# Designing an antibody against a sunflower heavy metal-associated domain

Target, a heavy metal-associated domain from Helianthus annuus: MLQKKIVINIQTNCEKCRTEAMKAAAKALGVNSVEVQGEDKKRMVVIGEGVDAAALTKLVRKKIKNASLEMVQQL

Starting antibody Fv: VH: QVQLQESGPELVKPGASVKISCKASGYTFVRLAMSWVKQSNGKSLEWIGIIYEADGLTNYNQKFKGKATLTVDQASSTAYMQLNSLTSEDSAVYYCVRAIPESLGLGYWGQGTTLTVSS VL: DIVLTQSPSSIYASLGERVTLTCKASQDIGNELNWFQQKPGKSPKTLIYRASKLADGVPSRFSGGGSGQDYSLTISSLEFEDIGIYYCLQDDDYPYTFGGGTRLEIK

Predicted complex (target, then binder):
Amino acid sequence: MLQKKIVINIQTNCEKCRTEAMKAAAKALGVNSVEVQGEDKKRMVVIGEGVDAAALTKLVRKKIKNASLEMVQQL
Amino acid sequence: QVQLQESGPELVKPGASVKISCKASGYTFVRLAMSWVKQSNGKSLEWIGIIYEADGLTNYNQKFKGKATLTVDQASSTAYMQLNSLTSEDSAVYYCVRAIPESLGLGYWGQGTTLTVSS
Amino acid sequence: DIVLTQSPSSIYASLGERVTLTCKASQDIGNELNWFQQKPGKSPKTLIYRASKLADGVPSRFSGGGSGQDYSLTISSLEFEDIGIYYCLQDDDYPYTFGGGTRLEIK
């Protein structure tokens, strides 16, 4: 049972955009949890199994245009 | 200094299989994903699929399901593509392409592996 | 599948001229459009990510633009080393797809 951690950089001052991006990410196949980390709230951390990180990043970019994939790590 | 080194040229007979390797080196890369690309006749490009180094998850172009199998070995930082049931249509140059944060379908390209399938 | 149509298929231009290539997608791809160059006998080299971001080590005479379905690559002042074939690639949705290429030659 292999969980993975996906970190997506999100650079926005738009709280609504951030909330909508989290909602979109939470609905993606295989996602177990979505959290925004950092004092500046510029890191979205997704934990899940079998999550397609590229596809997830594109979903997040629909809400936060400059989002970029930082890391994919097996837990 | 990132390098993607693919295995050398292959000359094979129809019906055979081949396994192409792509070894990544360099410490400046975050582990993300590797794509494979077919270039036919020196011009026509097709994306074969993507594989994640972290868990081996794949997504294939429908045209290559059953033809190509992508795998990774994390310990050696090497991606592999196996091509089965080879025909002359499979003769091409095959590239591995390592994703970067800005582009998940492109990034750094290997030098290419020329595959020639002849009777 | 998302179809990318590049135009023109070939360009003849003089050294120092401004050259613009276009890539049209069959649907809105949200700036998920990349450009790469392939010189004769060489492997591809990525030039532009996400419509307009210049890749590391790429000369500043290259720039990308556009949005939605319509994208462009511009070389502000053509140099001899720019001879080759230029491709666009979309990575908005699977399968990722390529344009047919634009051949650039110096007259």
């Amino acid at each position: 049972m292999l969980q993975k951690k996906i970190v997506i950089n999100i650079q926005t001052n738009c709280e609504k955009c951030r909330t909508e991006a989290m909602k979109a990410a939470a609905k993606a196949l295989g996602v177990n949890s979505v959290e925004v980390q950092g004092e500046d709230k510029k890191r979205m951390v997704v934990i899940g199994e079998g999550v397609d990180a590229a596809a997830l990043t594109k979903l997040v970019r629909k809400k936060i245009k400059n989002a970029s994939l930082e890391m994919v790590q097996q837990l | 200094q990132v390098q993607l080194q693919e295995s050398g040229p292959e000359l094979v007979k129809p019906g055979a299989s081949v396994k192409i390797s792509c070894k990544a080196s360099g410490y400046t890369f975050v582990r993300l994903a590797m794509s494979w690309v077919k270039q036919s006749n020196g011009k026509s490009l097709e994306w074969i699929g993507i594989i994640y180094e972290a868990d081996g998850l794949t997504n294939y172009n429908q045209k290559f399901k059953g033809k190509a199998t992508l795998t990774v070995d994390q310990a050696s930082s090497t991606a592999y593509m196996q091509l089965n049931s080879l025909t002359s249509e499979d003769s091409a140059v095959y590239y591995c392409v390592r994703a970067i944060p800005e582009s998940l379908g492109l990034g750094y390209w290997g030098q290419g592996t020329t595959l020639t399938v002849s009777s | 599948d998302i179809v990318l149509t590049q135009s023109p298929s070939s360009i003849y231009a003089s050294l120092g001229e401004r050259v613009t290539l276009t890539c049209k997608a069959s649907q809105d791809i949200g700036n998920e459009l990349n450009w790469f160059q392939q010189k004769p006998g060489k492997s591809p080299k990525t030039l532009i990510y996400r419509a307009s971001k210049l890749a590391d080590g790429v000369p500043s005479r290259f720039s990308g633009g556009g949005s939605g379905q319509d994208y462009s690559l511009t070389i502000s002042s053509l140099e001899f080393e720019d001879i080759g074939i230029y491709y666009c690639l979309q990575d908005d949705d699977y399968p990722y797809t390529f344009g047919g290429g634009t051949r650039l030659e110096i007259k």

The site centers on a target helix carrying A54, T57 and the positively charged K58, R61 and K62. Around it lie loop residues G50, D52 and K65 and strand residues K4, S68 and L69. Binder residues are always marked heavy or light, and unmarked residues belong to the target. Numbering is sequential along each chain.

Every structure and binding effect described here is computed, not measured.

## The target's D52 loop and charged helix

Trial 1. Heavy Y52 and light Y94 hydrogen-bond to D52, while light E32 forms salt bridges with K58 and R61. What does heavy Y52I with light E32F/Y94D do?

Result: It ranks far lower than the start, with no reliable pose. Lost salt bridges and a new negative charge near D52 are plausible causes.

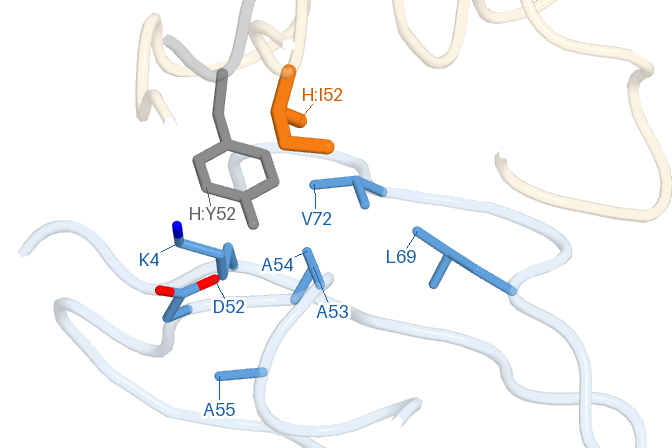
Heavy Y52I near target D52, A53 and A54, with the old side chain gray, the new one orange and target residues blue. Throughout, dashed lines are the polar contacts of just the one model drawn; a bond that most other predictions lack is treated as absent in the text.

Trial 2. Heavy A54, in CDR-H2, rests against V72 and Q73. What if heavy A54G accompanies light E32L, which faces K58 and R61?

Result: Predicted affinity decreases. The pose is uncertain, but leucine cannot form salt bridges, which may contribute.

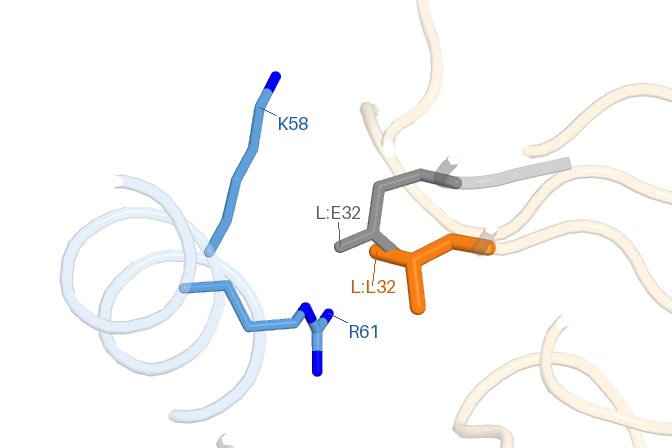
Light E32L beside target K58 and R61.

Trial 3. In CDR-H3, heavy P101 grazes R61, S68 and L69, and heavy E102 grazes R61. How does heavy P101Y/E102D fare?

Result: It ranks higher and becomes the best design so far. The tyrosine only brushes L69, and the aspartate R61 and S68, while packing on M71 and V72 is lost. These contacts do not explain the gain.

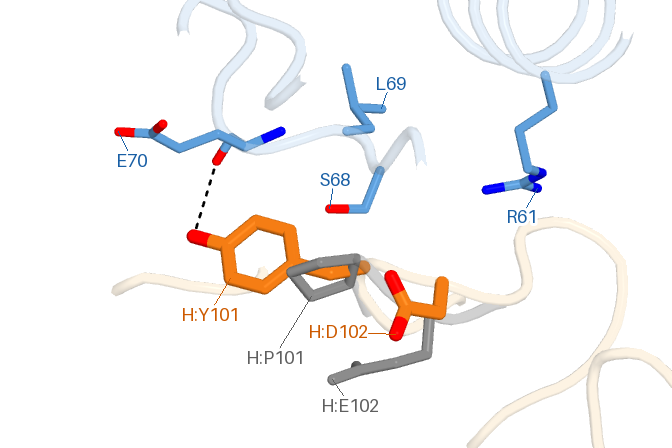
Heavy P101Y/E102D near target R61, S68 and L69.

Trial 4. Light D91, in CDR-L3, holds K58 through a salt bridge and a backbone hydrogen bond. What follows from heavy Y52K with light D91N/Y94W, which also replaces the tyrosines at D52?

Result: The set is predicted to destabilize the complex greatly, and no dependable pose emerges. Neutralizing a partner of K58 while reshaping the D52 contact may be responsible.

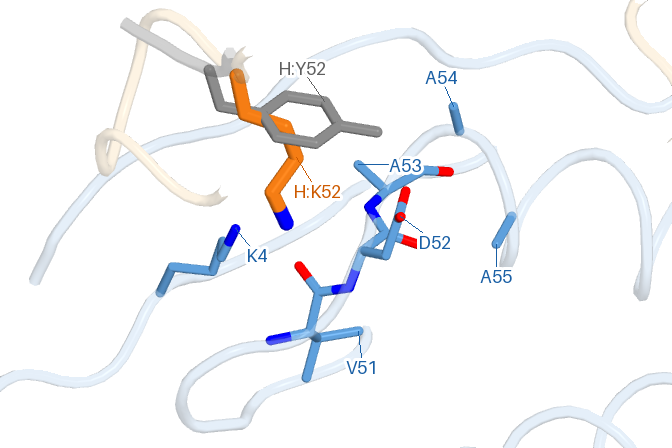
Heavy Y52K laid onto the earlier pose, near target D52 and A53.

Trial 5. What happens with light D91A/Y94N, confined to CDR-L3 side chains that meet K58 and D52?

Result: Predicted affinity decreases sharply, leaving the docking unclear. Alanine has no charge to offer K58, and asparagine probably falls short of D52.

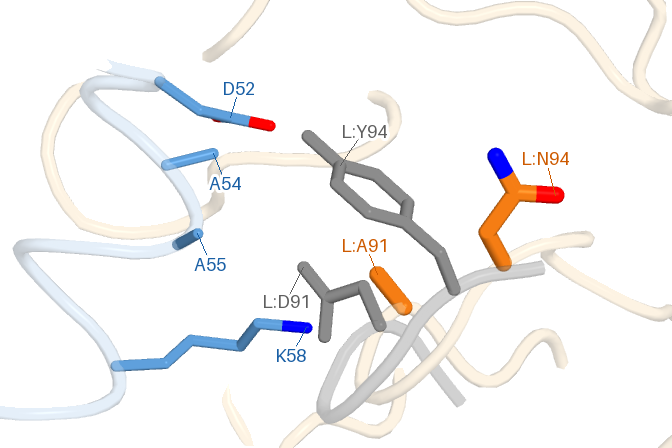
Light D91A/Y94N near target D52 and K58.

Trial 6. Heavy D55 pairs with K4, heavy Y101 brushes L69, and light Y94 bonds to D52. How does heavy D55S/Y101K with light Y94M compare?

Result: It ranks far lower and cannot be placed reliably. Serine lacks the charge and methionine the hydroxyl, so both polar contacts probably suffer.

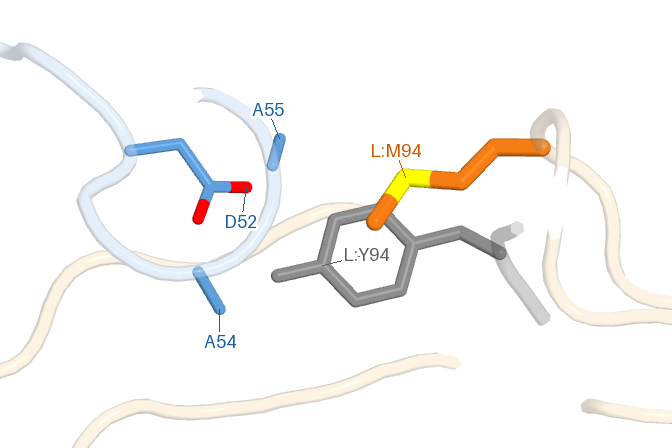
Light Y94M near target D52, A54 and A55.

## Target R61 and the neighboring strand

Trial 7. Heavy L104 lies against target A54 and L69, and light R50, in CDR-L2, touches the like-charged R61. What does heavy L104I with light R50P do?

Result: Predicted affinity decreases. Isoleucine keeps the old contacts and adds T57 and K58, while proline hardly reaches R61. Lost arginine packing or altered loop shape may outweigh any relief from repulsion.

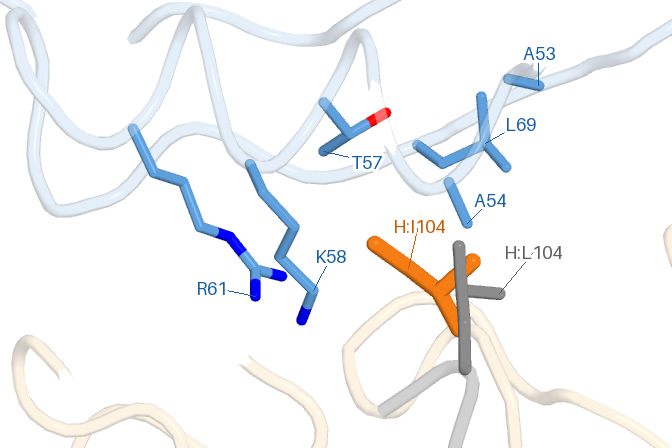
Heavy L104I among target A54, T57, K58 and L69.

Trial 8. Heavy A54 now skims V72 and Q74, light R50 meets R61, and light Y94 meets D52. What about heavy A54I with light R50N/Y94F?

Result: The variant ranks far lower, without a trustworthy pose. Phenylalanine keeps the ring but cannot hydrogen-bond to D52, suggesting that the hydroxyl matters, though the other replacements may contribute.

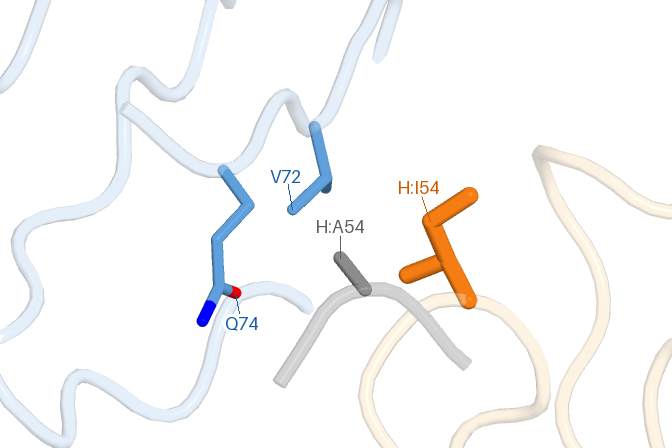
Heavy A54I beside target V72 and Q74.

Trial 9. Heavy A54 and heavy Y101 touch the target only faintly, whereas light R50 leans on R61. How does heavy A54H/Y101N with light R50Y fare?

Result: Predicted affinity decreases greatly. The new rings may fit poorly, but with no settled pose the cause remains open.

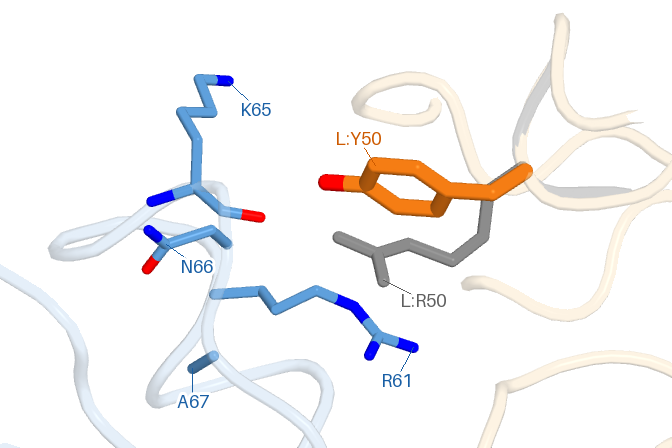
Light R50Y laid onto the earlier pose, near target R61, K65 and A67.

## CDR-H2 and target K4 and D52

Trial 10. Heavy Y52 and light Y94 share D52, while light P95 makes no lasting target contact. What comes of heavy Y52F with light Y94I/P95K?

Result: Together they are predicted to destabilize the complex severely, and the pose is unresolved. Both hydroxyls disappear, and removing proline may also reshape CDR-L3.

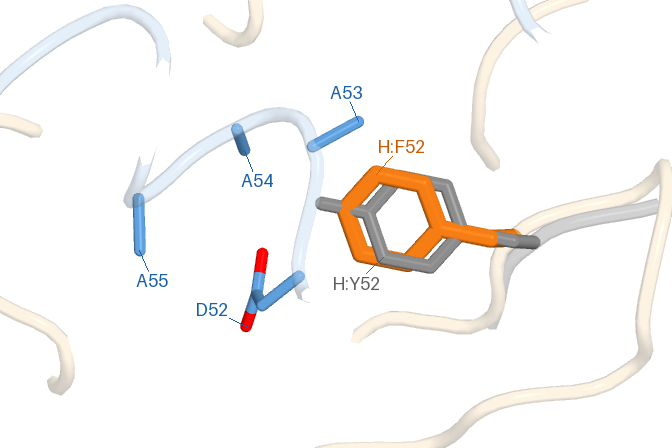
Heavy Y52F laid onto the earlier pose, near target D52 and A54.

Trial 11. Heavy Y52 bonds to D52, heavy A54 skims V72, and heavy D55 pairs with K4. What does heavy Y52R/A54N/D55E do?

Result: It ranks far lower, with no clear placement. Glutamate preserves the negative charge, so its extra length or the arginine introduced near K4 could be at fault.

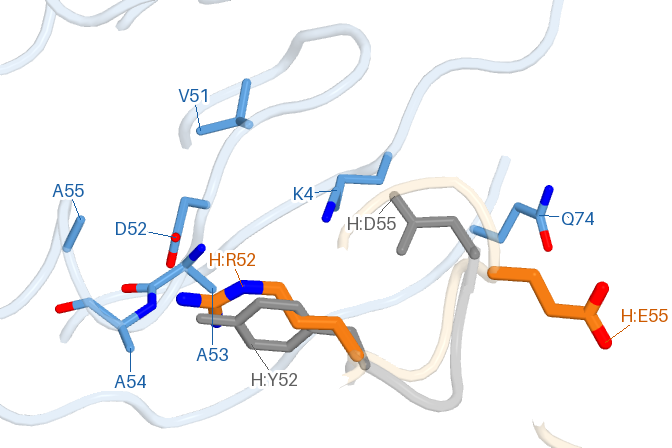
Heavy Y52R/D55E laid onto the earlier pose, near target K4 and D52.

Trial 12. Heavy L57 covers G50 and D52, heavy D55 pairs with K4, and heavy Y101 brushes L69. How does heavy D55N/L57R/Y101P compare?

Result: Predicted affinity decreases steeply, and the new contacts are uncertain. The proline restores the starting residue, while the more positive CDR-H2 probably suits K4 poorly.

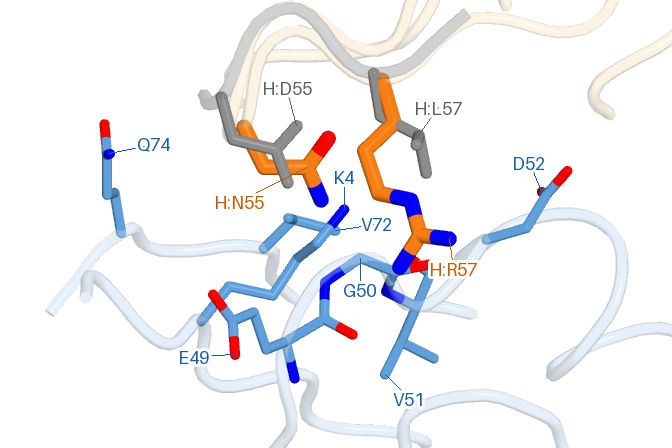
Heavy D55N/L57R laid onto the earlier pose, near target K4, G50 and D52.

Trial 13. Heavy L57 sits on G50 and D52, and heavy L104 on target A54 and L69, which heavy Y101 also brushes. What about heavy L57D/Y101P/L104G?

Result: This design ranks far lower and lacks a credible pose. Aspartate may repel D52, and glycine leaves no side chain for packing.

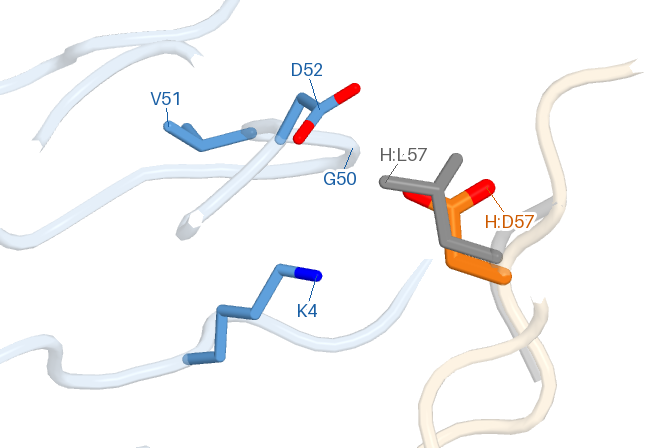
Heavy L57D near target G50 and D52.

Trial 14. What happens when heavy Y52R and light Y94S replace just the tyrosines that bond to D52?

Result: The pair is predicted to destabilize the complex strongly, with no reliable docking. Arginine could in principle pair with D52, but apparently does not make up for what is removed.

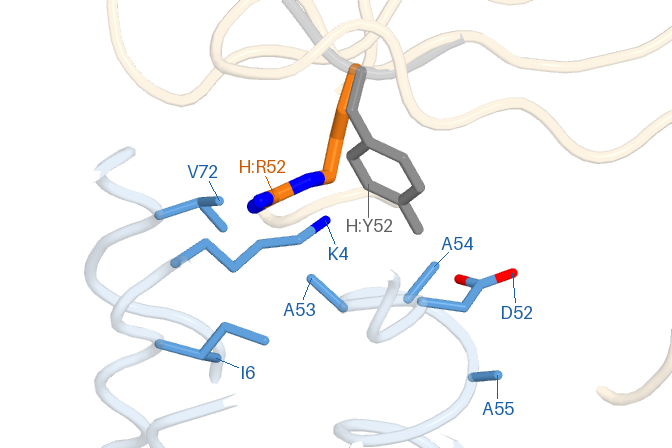
Heavy Y52R laid onto the earlier pose, near target K4, D52 and A54.

## Target K62, K65 and the helix face

Trial 15. Light G30, in CDR-L1, has no persistent target contact, and light D92 forms a salt bridge with K62. What does light G30Y/D92I do?

Result: Predicted affinity increases, and both replacements are carried forward. Tyrosine lies against K62 and isoleucine against K58 and K62. Heavy N59 gains a hydrogen bond to D52, while heavy Y52 loses its packing on A53. Covering the lysines' hydrocarbon stems probably repays the lost salt bridge, though neither replacement is tested alone.

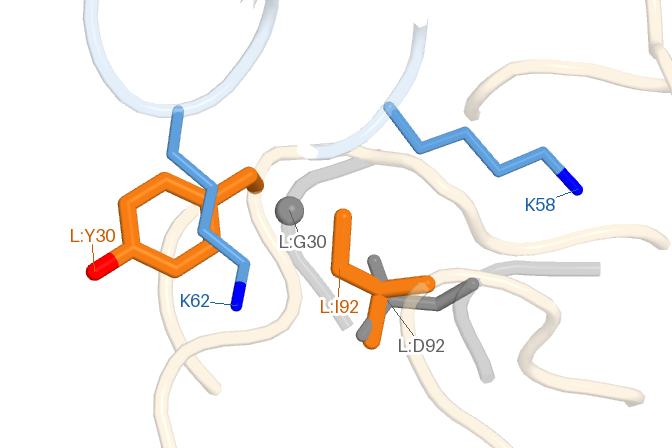
Light G30Y/D92I beside target K58 and K62.

Trial 16. Heavy Y52 bonds to D52 and the backbone of target A54, while heavy R31 and light N31 lack steady target partners. How does heavy R31L/Y52T with light N31F fare?

Result: The set is predicted to stabilize the complex and joins the best design so far. Light F31 settles against K65, and neither new heavy residue contacts the target consistently. K58 regains a salt bridge with light E32 but loses a hydrogen bond with light Y96. The new packing may supply the gain, and heavy Y52 appears dispensable in this setting.

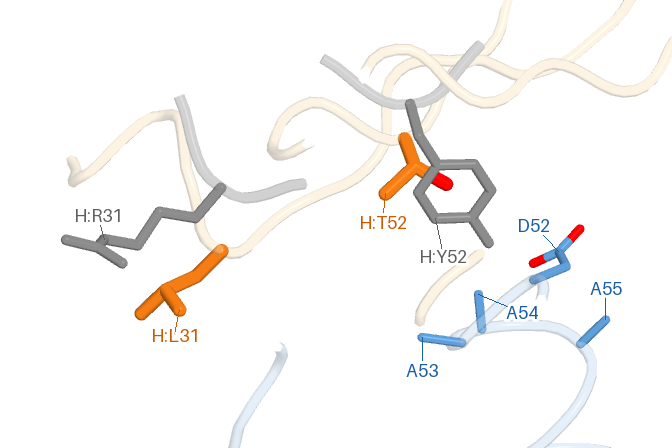
Heavy R31L/Y52T with target D52, A53 and A54.

Trial 17. Heavy D102 now holds R61 by a salt bridge and a backbone hydrogen bond, and heavy L104 rests on T57 and L69. What follows from heavy D102N/L104S?

Result: It ranks lower. Asparagine lies against S68, serine only grazes the helix, and light E32 loses its salt bridge with K58. Reduced charge pairing and hydrophobic packing probably both contribute.

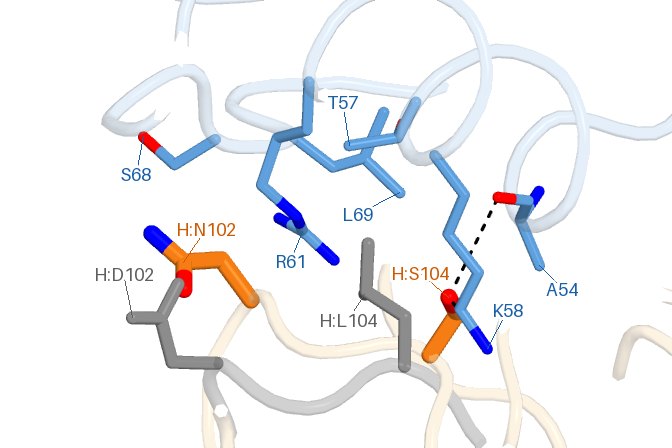
Heavy D102N/L104S near target T57, R61, S68 and L69.

## The whole interface

The overall best comes from trial 16 and carries heavy R31L/Y52T/P101Y/E102D with light G30Y/N31F/D92I. It ranks far higher than the start, and its interface is predicted with moderate confidence.

Final design: VH: QVQLQESGPELVKPGASVKISCKASGYTFVLLAMSWVKQSNGKSLEWIGIITEADGLTNYNQKFKGKATLTVDQASSTAYMQLNSLTSEDSAVYYCVRAIYDSLGLGYWGQGTTLTVSS VL: DIVLTQSPSSIYASLGERVTLTCKASQDIYFELNWFQQKPGKSPKTLIYRASKLADGVPSRFSGGGSGQDYSLTISSLEFEDIGIYYCLQDIDYPYTFGGGTRLEIK

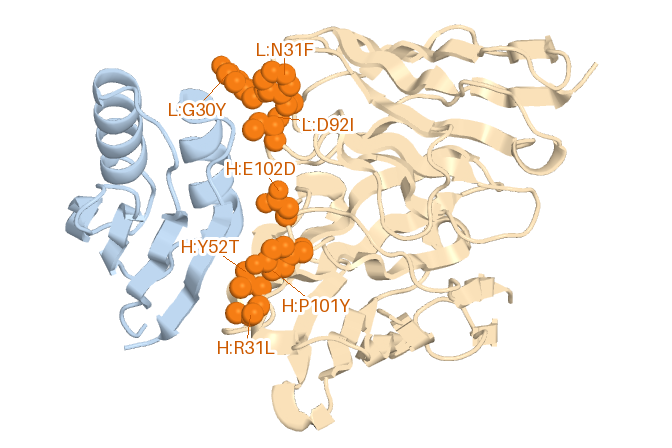
The final complex, with the target pale blue, the binder pale orange and side chains that differ from the start as orange spheres.

The predictions favor acidic side chains facing the target's positive charges: light E32 and light D91 at K58, light E32 and heavy D102 at R61, light D93 at K62, and heavy D55 at K4. They also favor aromatic or aliphatic packing along the lysines, with light Y30 on K62, light F31 on K65, and light I92 on K58 and K62. Heavy L104 supplies hydrophobic contact with T57 and L69.

At D52, the favored arrangement combines hydrogen bonds from light Y94 and heavy N59 with packing from heavy L57. Every variant replacing light Y94 ranks far lower, whereas heavy position 52 can accept threonine.

The predictions argue against removing the acids that face K4, K58 and R61, putting a charge at heavy 52 or 57, shrinking heavy L104, or replacing light R50 despite its like-charged neighbor. Because every trial combines replacements, each of these preferences remains an inference.